Lab notes on a minibinder for a DUF1064 domain-containing protein

Target, a DUF1064 domain-containing protein: MKKELKILNVSDEALHTYKNDVKRNYDIDEDQARRKLTRNVMLVKEFKPRGIKRGLFSKTYSYGNLKITIRHGTVIRIENVKGDPEPWDFPKKRYIELNKLLGIKDCKFSSKSYYRHFKSKNKI

Starting design, a 63-residue minibinder: SEEDEEKIAAVQMVMDSGGSSAALLEALGDLNPAQFDLFLAGNLSGEEKEFQRVQYKKAKALQ

This is the structural model for those sequences.
Amino acid sequence: MKKELKILNVSDEALHTYKNDVKRNYDIDEDQARRKLTRNVMLVKEFKPRGIKRGLFSKTYSYGNLKITIRHGTVIRIENVKGDPEPWDFPKKRYIELNKLLGIKDCKFSSKSYYRHFKSKNKI
Amino acid sequence: SEEDEEKIAAVQMVMDSGGSSAALLEALGDLNPAQFDLFLAGNLSGEEKEFQRVQYKKAKALQ
Repeated sequence: MKKELKILNVSDEALHTYKNDVKRNYDIDEDQARRKLTRNVMLVKEFKPRGIKRGLFSKTYSYGNLKITIRHGTVIRIENVKGDPEPWDFPKKRYIELNKLLGIKDCKFSSKSYYRHFKSKNKI
Repeated sequence: SEEDEEKIAAVQMVMDSGGSSAALLEALGDLNPAQFDLFLAGNLSGEEKEFQRVQYKKAKALQ
């Protein structure tokens, strides 16, 4: 498991929902969506396993208000449940590590070389 | 710095789940202006940046 990082597949229907129901994902490509969903599921499995709901042929993971249903390594359904989110807080260092490990682009701003490059550009 | 990364990660986690307005404002309010600029640099450009600028202004007004 730890040496074999498996990136989830995503159905077209679930991808459509993910892009429309989560604002920051409006223009996300499928590859990045798969990586983000993998991160979310990994965090739920590691820190909130008691909230995983088992169906007959699927599992549903609760990442805050985001319900992620998986069958055979594929995200087949995403639901953004309306309401106040329950407090859930994943360790920030693990979240950051997974973003780097999975190559999630819109969460990689924290590189020191990226920060220095940004400040250098502003001098010109 | 690690502190900057963790504070920005808190904002990103709220955004990942569809984000409630209250949770977003609380997380943004913890950022100083330099940290907010780093957060914006990591986000996709366009309307999302302007939305976050409006939210950051609201978050600071509440302090």

The site on the target was a mixed surface. One helix offered K92, K93, Y95 and I96, and another K108 and F109. Strands supplied Y63, L66 and N80, and a loop ran from V22 to Y26. The surface was rich in positive charge, with aromatic and greasy patches between the lysines and arginines. The starting binder met it mainly with its first helix: E6 lay against K92 and K93, A9 against Y95 and I96, and D16 formed salt bridges with R24 and R39. Every structure and every outcome below was computed, not measured, so the verdicts are predictions and nothing here shows that any design really binds.

Trial 1 joined E6R + A9S, both on the binder's first helix. Here's the takeaway: binding was predicted to deteriorate, and neither edit was kept. E6 had rested on the target's K92 and K93, and R6 kept only K92. S9 still sat on Y95 and I96 and also touched K92. A likely reason is that arginine put positive charge beside lysines where glutamate had offered the opposite, though the pair was not separated.

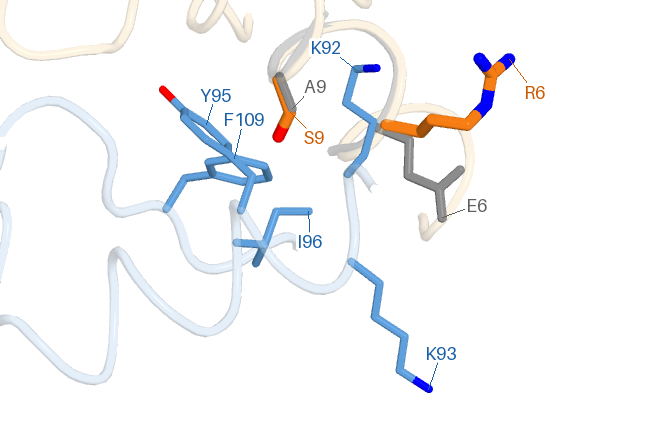
E6R and A9S, old side chains gray and new ones orange, near the target's K92, K93, Y95, I96 and F109 in blue. Dashes in these pictures mark polar contacts in a single prediction; only those that persist from model to model count as bonds in the text.

Trial 2 joined D16Q, on helix 1, with E48Y, on helix 4. Our calculations indicated that the pair strongly disfavored complex formation, and the best design so far stood. D16 had bridged the target's R24 and R39 and hydrogen-bonded to Y63 and Y95, while E48 only grazed K23. With the edits in place the model could not settle on a bound arrangement, so there were no new contacts to read. Glutamine carries no charge to pair with two arginines, which may explain much of the loss, but E48Y could have contributed.

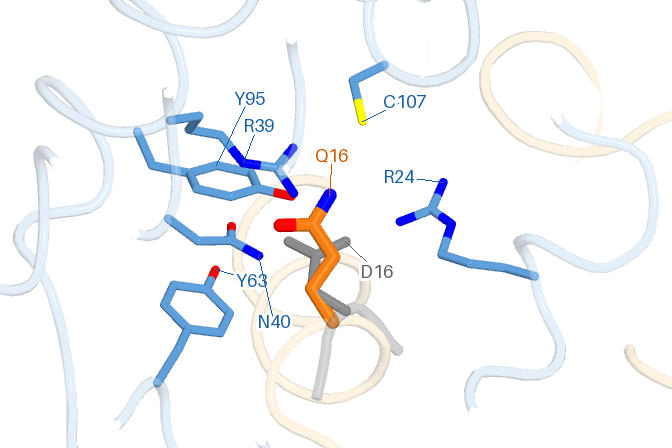
D16Q laid onto the earlier design's pose, with the target's R24, R39, N40, Y63, Y95 and C107.

Trial 3 joined Q12M, on helix 1, with F51I, on helix 4. What the pair did, basically, was leave predicted binding as it was, so the best design so far did not change. Q12 had touched the target's Y95 and C107 and made a backbone hydrogen bond to R24. M12 kept Y95 and C107 and lay against R24, without that hydrogen bond. Position 51 had no steady contact either way, and the binder's L44 picked up R24. The new contacts with R24 perhaps made up for the lost bond.

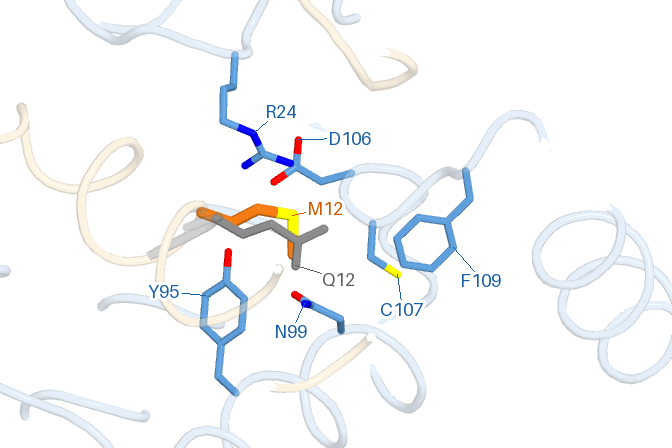
Q12M near the target's R24, Y95, N99, D106, C107 and F109.

Trial 4 returned to position 16 with D16I, joined by G42H in a binder loop. Here's the takeaway: binding was predicted to deteriorate badly, and both edits were dropped. The aspartate's salt bridges to the target's R24 and R39 and its hydrogen bonds to Y63 and Y95 were again at stake, and again no trustworthy complex emerged. An isoleucine side chain can neither pair with charge nor hydrogen-bond, which probably hurt here. G42 had made no steady contact, so the part played by G42H stayed unknown.

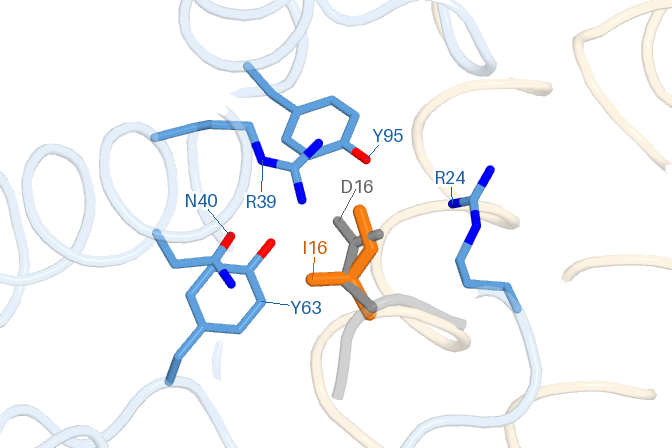
D16I laid onto the earlier design's pose, with the target's R24, R39, N40, Y63 and Y95.

Trial 5 joined M13I, on helix 1, with E48D, on helix 4. Our calculations indicated that the pair was neutral toward complex formation, and the best design so far carried on unedited. I13 kept all three of methionine's neighbors on the target, F90, K92 and Y95, and D48 grazed K23 just as E48 had. Both swaps preserved character, greasy for greasy and acid for acid, which probably explains the even result. Around them, E6 lost K93, S17 lost W88, and the binder's F51 gained K23.

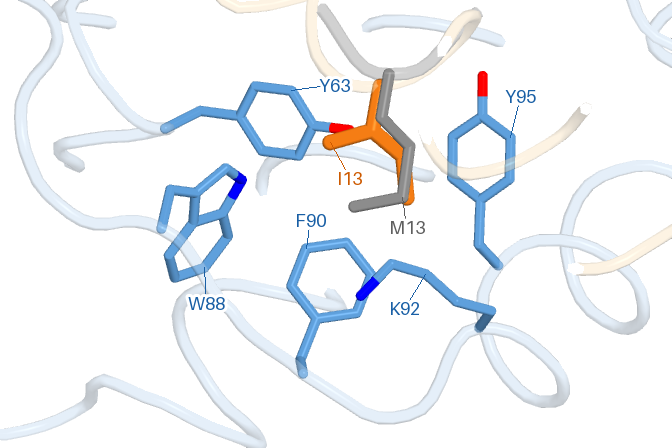
M13I near the target's Y63, W88, F90, K92 and Y95.

Trial 6 joined E5M and S17N, both on helix 1. What the pair did, basically, was leave predicted binding about where it had been, and neither edit went forward. M5 moved from grazing the target's I96 to lying on F109. S17 had touched Y63 and W88. N17 kept W88, gave up Y63 for N65, and its side chain hydrogen-bonded to the backbone of N65 and L66, while its own backbone bonded to N80. These gains looked good on paper, and the contacts alone don't explain why they brought no predicted benefit.

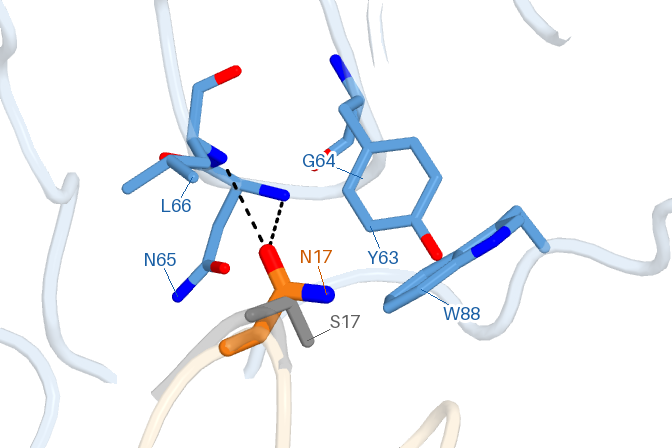
S17N near the target's Y63, G64, N65, L66 and W88.

Trial 7 joined L38R, on helix 3, with N43D, in a nearby binder loop. Here's the takeaway: binding was predicted to hold steady, and the best design so far stayed in place. L38 had rested on the target's F109, and R38 found no steady partner. D43 lay against D106, which N43 had only grazed. Two acids side by side is rarely attractive, yet no penalty showed. The contact between L38 and F109 may simply have been worth little.

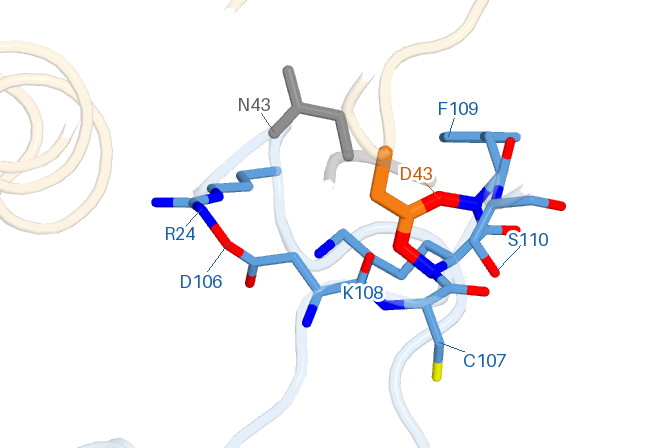
N43D near the target's R24, D106, C107, K108, F109 and S110.

Trial 8 tried Q12M again, this time with S21E on helix 2. Our calculations indicated that the pair was neutral toward complex formation, and neither edit was adopted. M12 held the target's Y95 and C107 and added F109, but the backbone hydrogen bond to R24 was gone once more. Position 21 touched nothing steadily before or after. Methionine's greasy contacts may have offset the missing bond, as in trial 3.

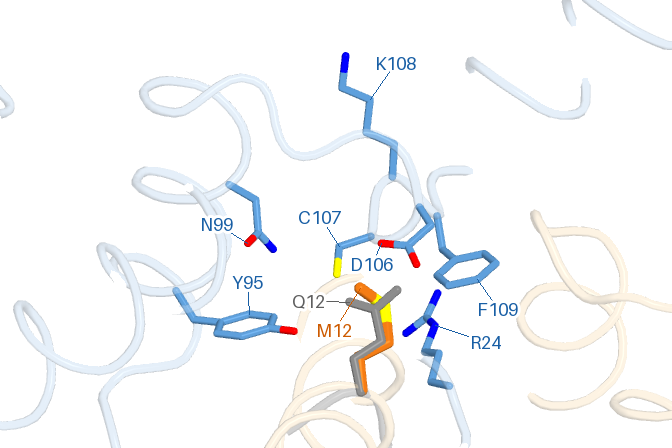
Q12M near the target's R24, Y95, N99, D106, C107, K108 and F109.

Trial 9 joined E6L, on helix 1, with A41P, on helix 3. What the pair did, basically, was reduce predicted binding, so both were set aside. L6 kept the target's K92 but lost K93. P41 left Y114 for F109, and the whole binder settled differently: I8 lost F109, M15 gained it, and Q52 reached Y115. Leucine cannot offer the lysines a negative charge, a plausible cost, but the shift in pose meant A41P could not be cleared.

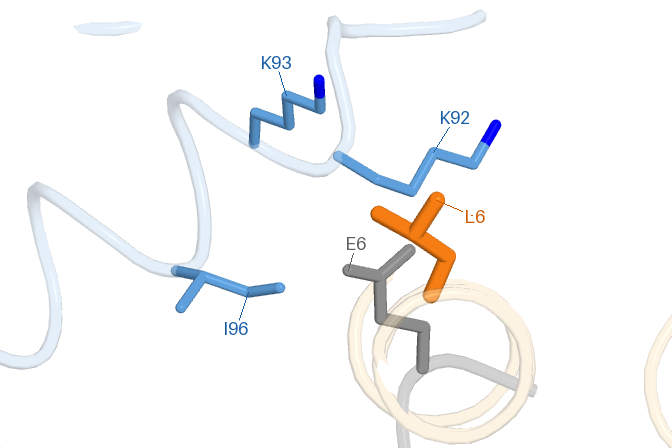
E6L with the old binder laid onto the new pose, near the target's K92, K93 and I96.

Trial 10 joined G18Q, in the loop after helix 1, with A23E, on helix 2. Here's the takeaway: binding was predicted to improve, and both edits were carried forward. G18 had only grazed the target's V22 and N80. Q18 lay along N65, L66 and N80, hydrogen-bonded to N80, and made a backbone hydrogen bond to N65. E23 had no steady contact, although the binder's E48 now hydrogen-bonded to the backbone of R24 and Q12 touched R24. Glycine has no side chain to reach with, so the longer residue probably helped, but the pair was not split.

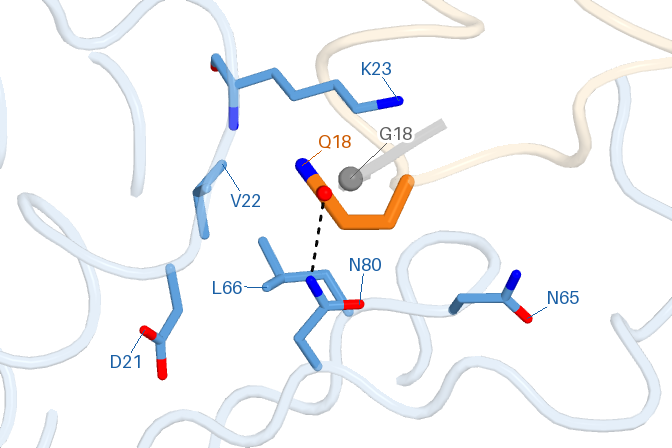
G18Q near the target's D21, V22, K23, N65, L66 and N80.

Trial 11 joined S17T + Q18K on the new best design. Our calculations indicated that the pair was neutral toward complex formation, and the best design so far kept S17 and Q18. T17 held the target's Y63 and W88 but lost a backbone-to-backbone hydrogen bond with N65. K18 gave up glutamine's contacts and only grazed D21 and N80. The binder's Q12 and E48 lost R24, and S45 lost Y26, while D16 gained a hydrogen bond to Y63. So many losses would suggest a drop, and the contacts don't explain why none was predicted.

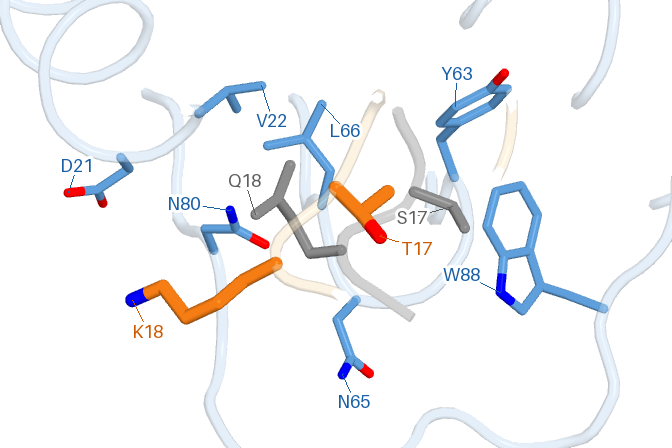
S17T and Q18K near the target's D21, V22, Y63, N65, L66, N80 and W88.

Trial 12 joined E2W + E5W near the start of helix 1. What the pair did, basically, was reduce predicted binding, and neither was kept. E2 had formed a salt bridge with the target's K93. W2 lay on K93 and I96 instead. W5 still grazed I96 but no longer K100, and E48 lost its hydrogen bond to R24. Tryptophan is large but uncharged, so swapping two acids for it beside lysines probably cost more than the added surface returned.

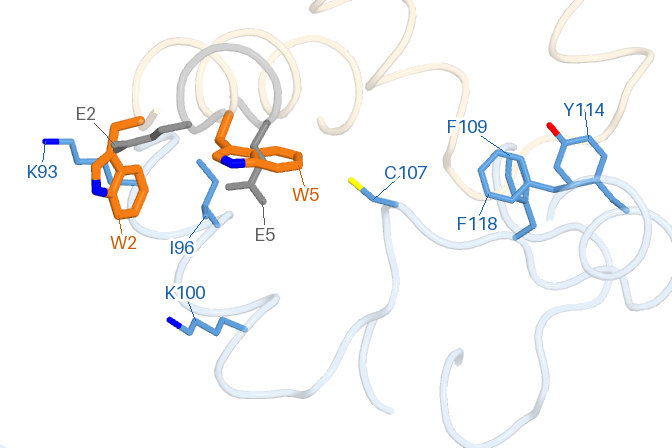
E2W and E5W near the target's K93, I96, K100, C107, F109, Y114 and F118.

Trial 13 joined E6I + A9L on helix 1. Here's the takeaway: binding was predicted to deteriorate badly, and the best design so far was untouched. E6 had lain on the target's K92 and K93, and A9 on K92, Y95 and I96. The model found no dependable placement for the edited binder. Leucine is much bulkier than alanine and may not have fitted so close to the target's helix, though losing the acid at position 6 could have added to the damage.

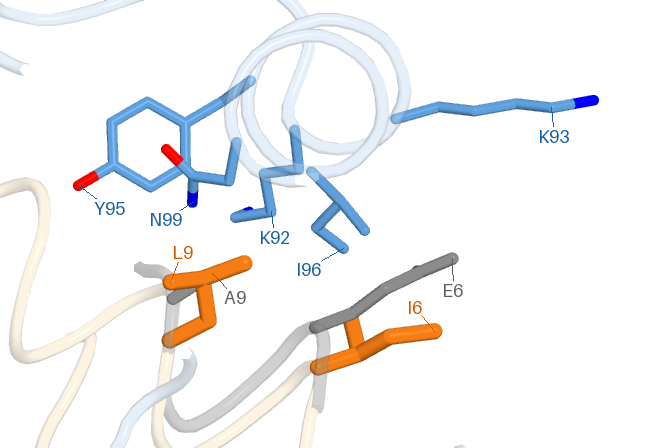
E6I and A9L near the target's K92, K93, Y95, I96 and N99.

Trial 14 joined D16F, on helix 1, with D37S, on helix 3. Our calculations indicated that the pair strongly disfavored complex formation, and both were rejected. D16 was still bridging the target's R24 and R39, touching Y63 and hydrogen-bonding to Y95. After the edits, no bound pose could be trusted. Phenylalanine brings aromatic bulk but no charge for the arginines, the same lack as glutamine and isoleucine before it. D37 had no steady contact, so its share remained unclear.

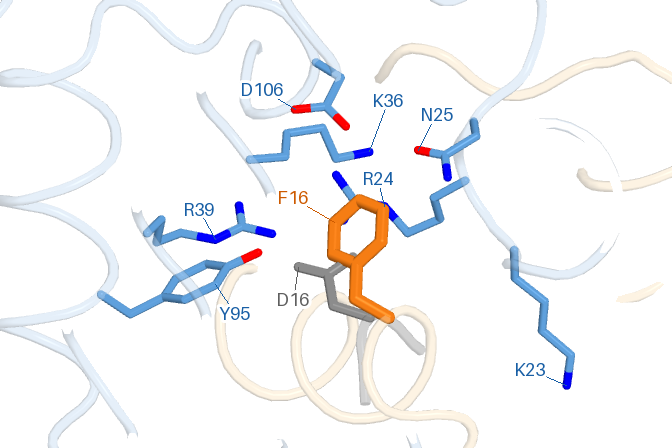
D16F laid onto the earlier design's pose, with the target's K23, R24, N25, K36, R39, Y95 and D106.

Trial 15 joined A9I, on helix 1, with E48R, on helix 4. What the pair did, basically, was sharply reduce predicted binding, and neither went forward. A9 had nestled against the target's K92, Y95 and I96, and E48's side chain had hydrogen-bonded to the backbone of R24. Here too, the modelled complex lost its definition. The bulk of isoleucine at 9 and a positive charge at 48, near the target's K23 and R24, are both reasonable suspects, and this trial could not choose between them.

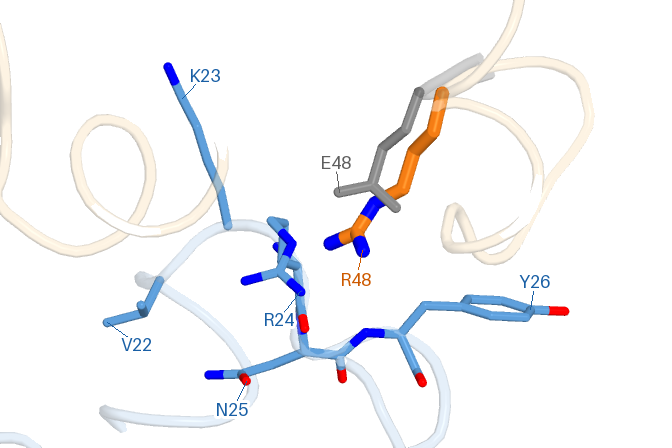
E48R laid onto the earlier design's pose, with the target's V22, K23, R24, N25 and Y26.

Trial 16 joined Q18E, in the loop after helix 1, with L38E, on helix 3. Here's the takeaway: binding was predicted to improve, and both edits entered the best design so far. E18 kept its hydrogen bond to the target's N80 and its backbone bond to N65, lost the packing on N65 and L66, and gained a salt bridge with K23 plus a hydrogen bond to that residue's backbone. E38 stayed on F109, as L38 had. The new charge pairing with K23 is the likeliest benefit, but L38E came along with it.

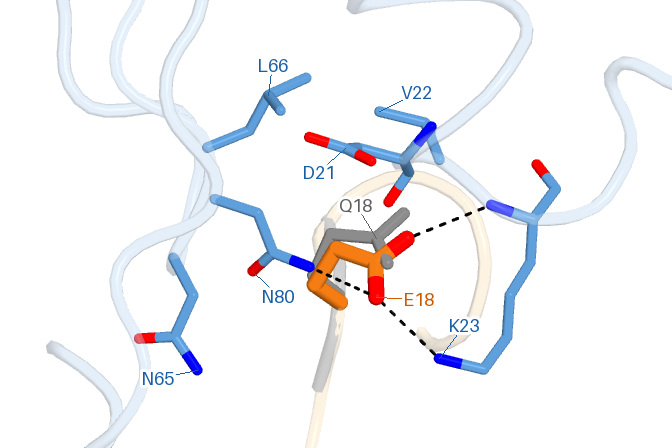
Q18E near the target's D21, V22, K23, N65, L66 and N80.

Trial 17 joined E23L, on helix 2, with E48L, on helix 4. Our calculations indicated that the pair strongly disfavored complex formation, and both acids stayed. E23 had hydrogen-bonded to the target's W88, and L23 touched nothing steadily. L48 lost the bond to R24's backbone and only grazed F109. The binder shifted, S17 lost Y63 and its bond with N65, and E18 lost its bond to K23's backbone. Leucine side chains cannot hydrogen-bond, so both edits probably removed anchors.

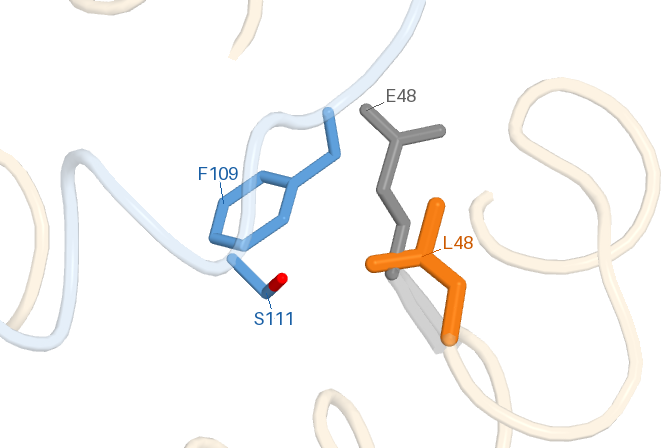
E48L with the old binder laid onto the new pose, near the target's F109 and S111.

Trial 18 joined E38R, on helix 3, with N43D, in the nearby loop. What the pair did, basically, was leave predicted binding as it was, and the best design so far was retained. E38 had rested on the target's F109, while R38 only grazed C107 and K108. D43 lost a backbone-to-backbone hydrogen bond with Y26 and grazed Y26 and D106. As in trial 7, this edge of the interface seemed to tolerate change, perhaps because its contacts carried little weight.

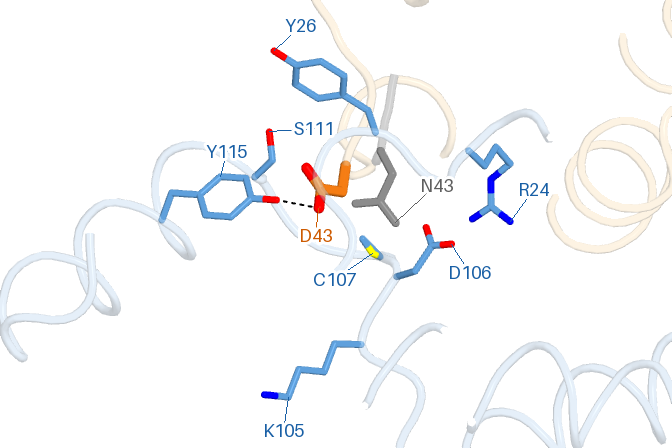
N43D near the target's R24, Y26, K105, D106, C107, S111 and Y115.

Trial 19 joined S17L, at the end of helix 1, with E18L, in the loop just after it. Here's the takeaway: binding was predicted to improve, and both edits were carried forward. L17 kept the target's Y63 and W88, added G64 and F90, and held its backbone bond with N65. L18 gave up E18's salt bridge with K23 and its hydrogen bond to N80, but lay on V22, N65, L66 and N80. E48 now packed against K23, while D16 lost Y63 and E38 lost F109. Greasy contact probably outweighed the lost polar bonds, though the two leucines were not tested apart.

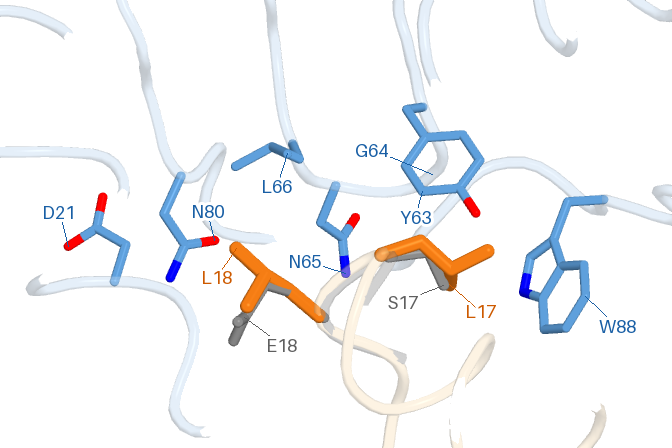
S17L and E18L near the target's D21, Y63, G64, N65, L66, N80 and W88.

That design was the overall best, predicted to be far better than the start, and it differed from it by S17L, G18L, A23E and L38E: SEEDEEKIAAVQMVMDLLGSSAELLEALGDLNPAQFDEFLAGNLSGEEKEFQRVQYKKAKALQ

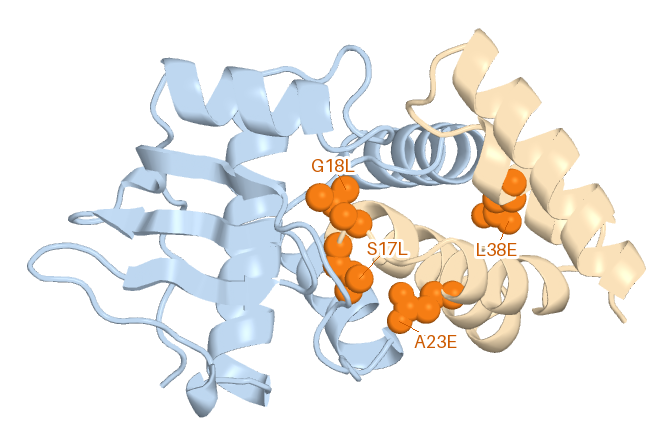
The whole final complex, target pale blue and binder pale orange, with the side chains that differ from the start as orange spheres.

Taken together, the predictions favored a binder whose first helix carries the interface. Position 16 wants an aspartate facing the target's R24 and R39: glutamine, isoleucine and phenylalanine all came with large predicted losses, each alongside another edit. Position 9, against Y95 and I96, wants to stay a small alanine, since serine came with a loss and leucine and isoleucine with larger ones, again never alone. Acids suit positions 2 and 6 beside K92 and K93. Position 5 is less certain, as methionine there was neutral in its pair.

Positions 17 and 18 gave the most room for gain. Threonine and asparagine at 17 were neutral in their pairs, and leucine arrived with an improvement. At 18, glutamine, glutamate and leucine each came with a predicted gain, so reach and contact seem to matter more than one chemistry, while lysine offered no advantage over glutamine. Position 48 wants an acid near K23 and R24: aspartate was tolerated, but tyrosine, arginine and leucine all appeared in badly failing pairs. Glutamate at 23 is worth keeping for its hydrogen bond to W88. Positions 12, 13, 38 and 43 accepted the swaps tried and are poor places to look for large gains. The things to avoid are added positive charge facing the lysines and arginines, bulk at position 9, and the loss of the aspartate at 16.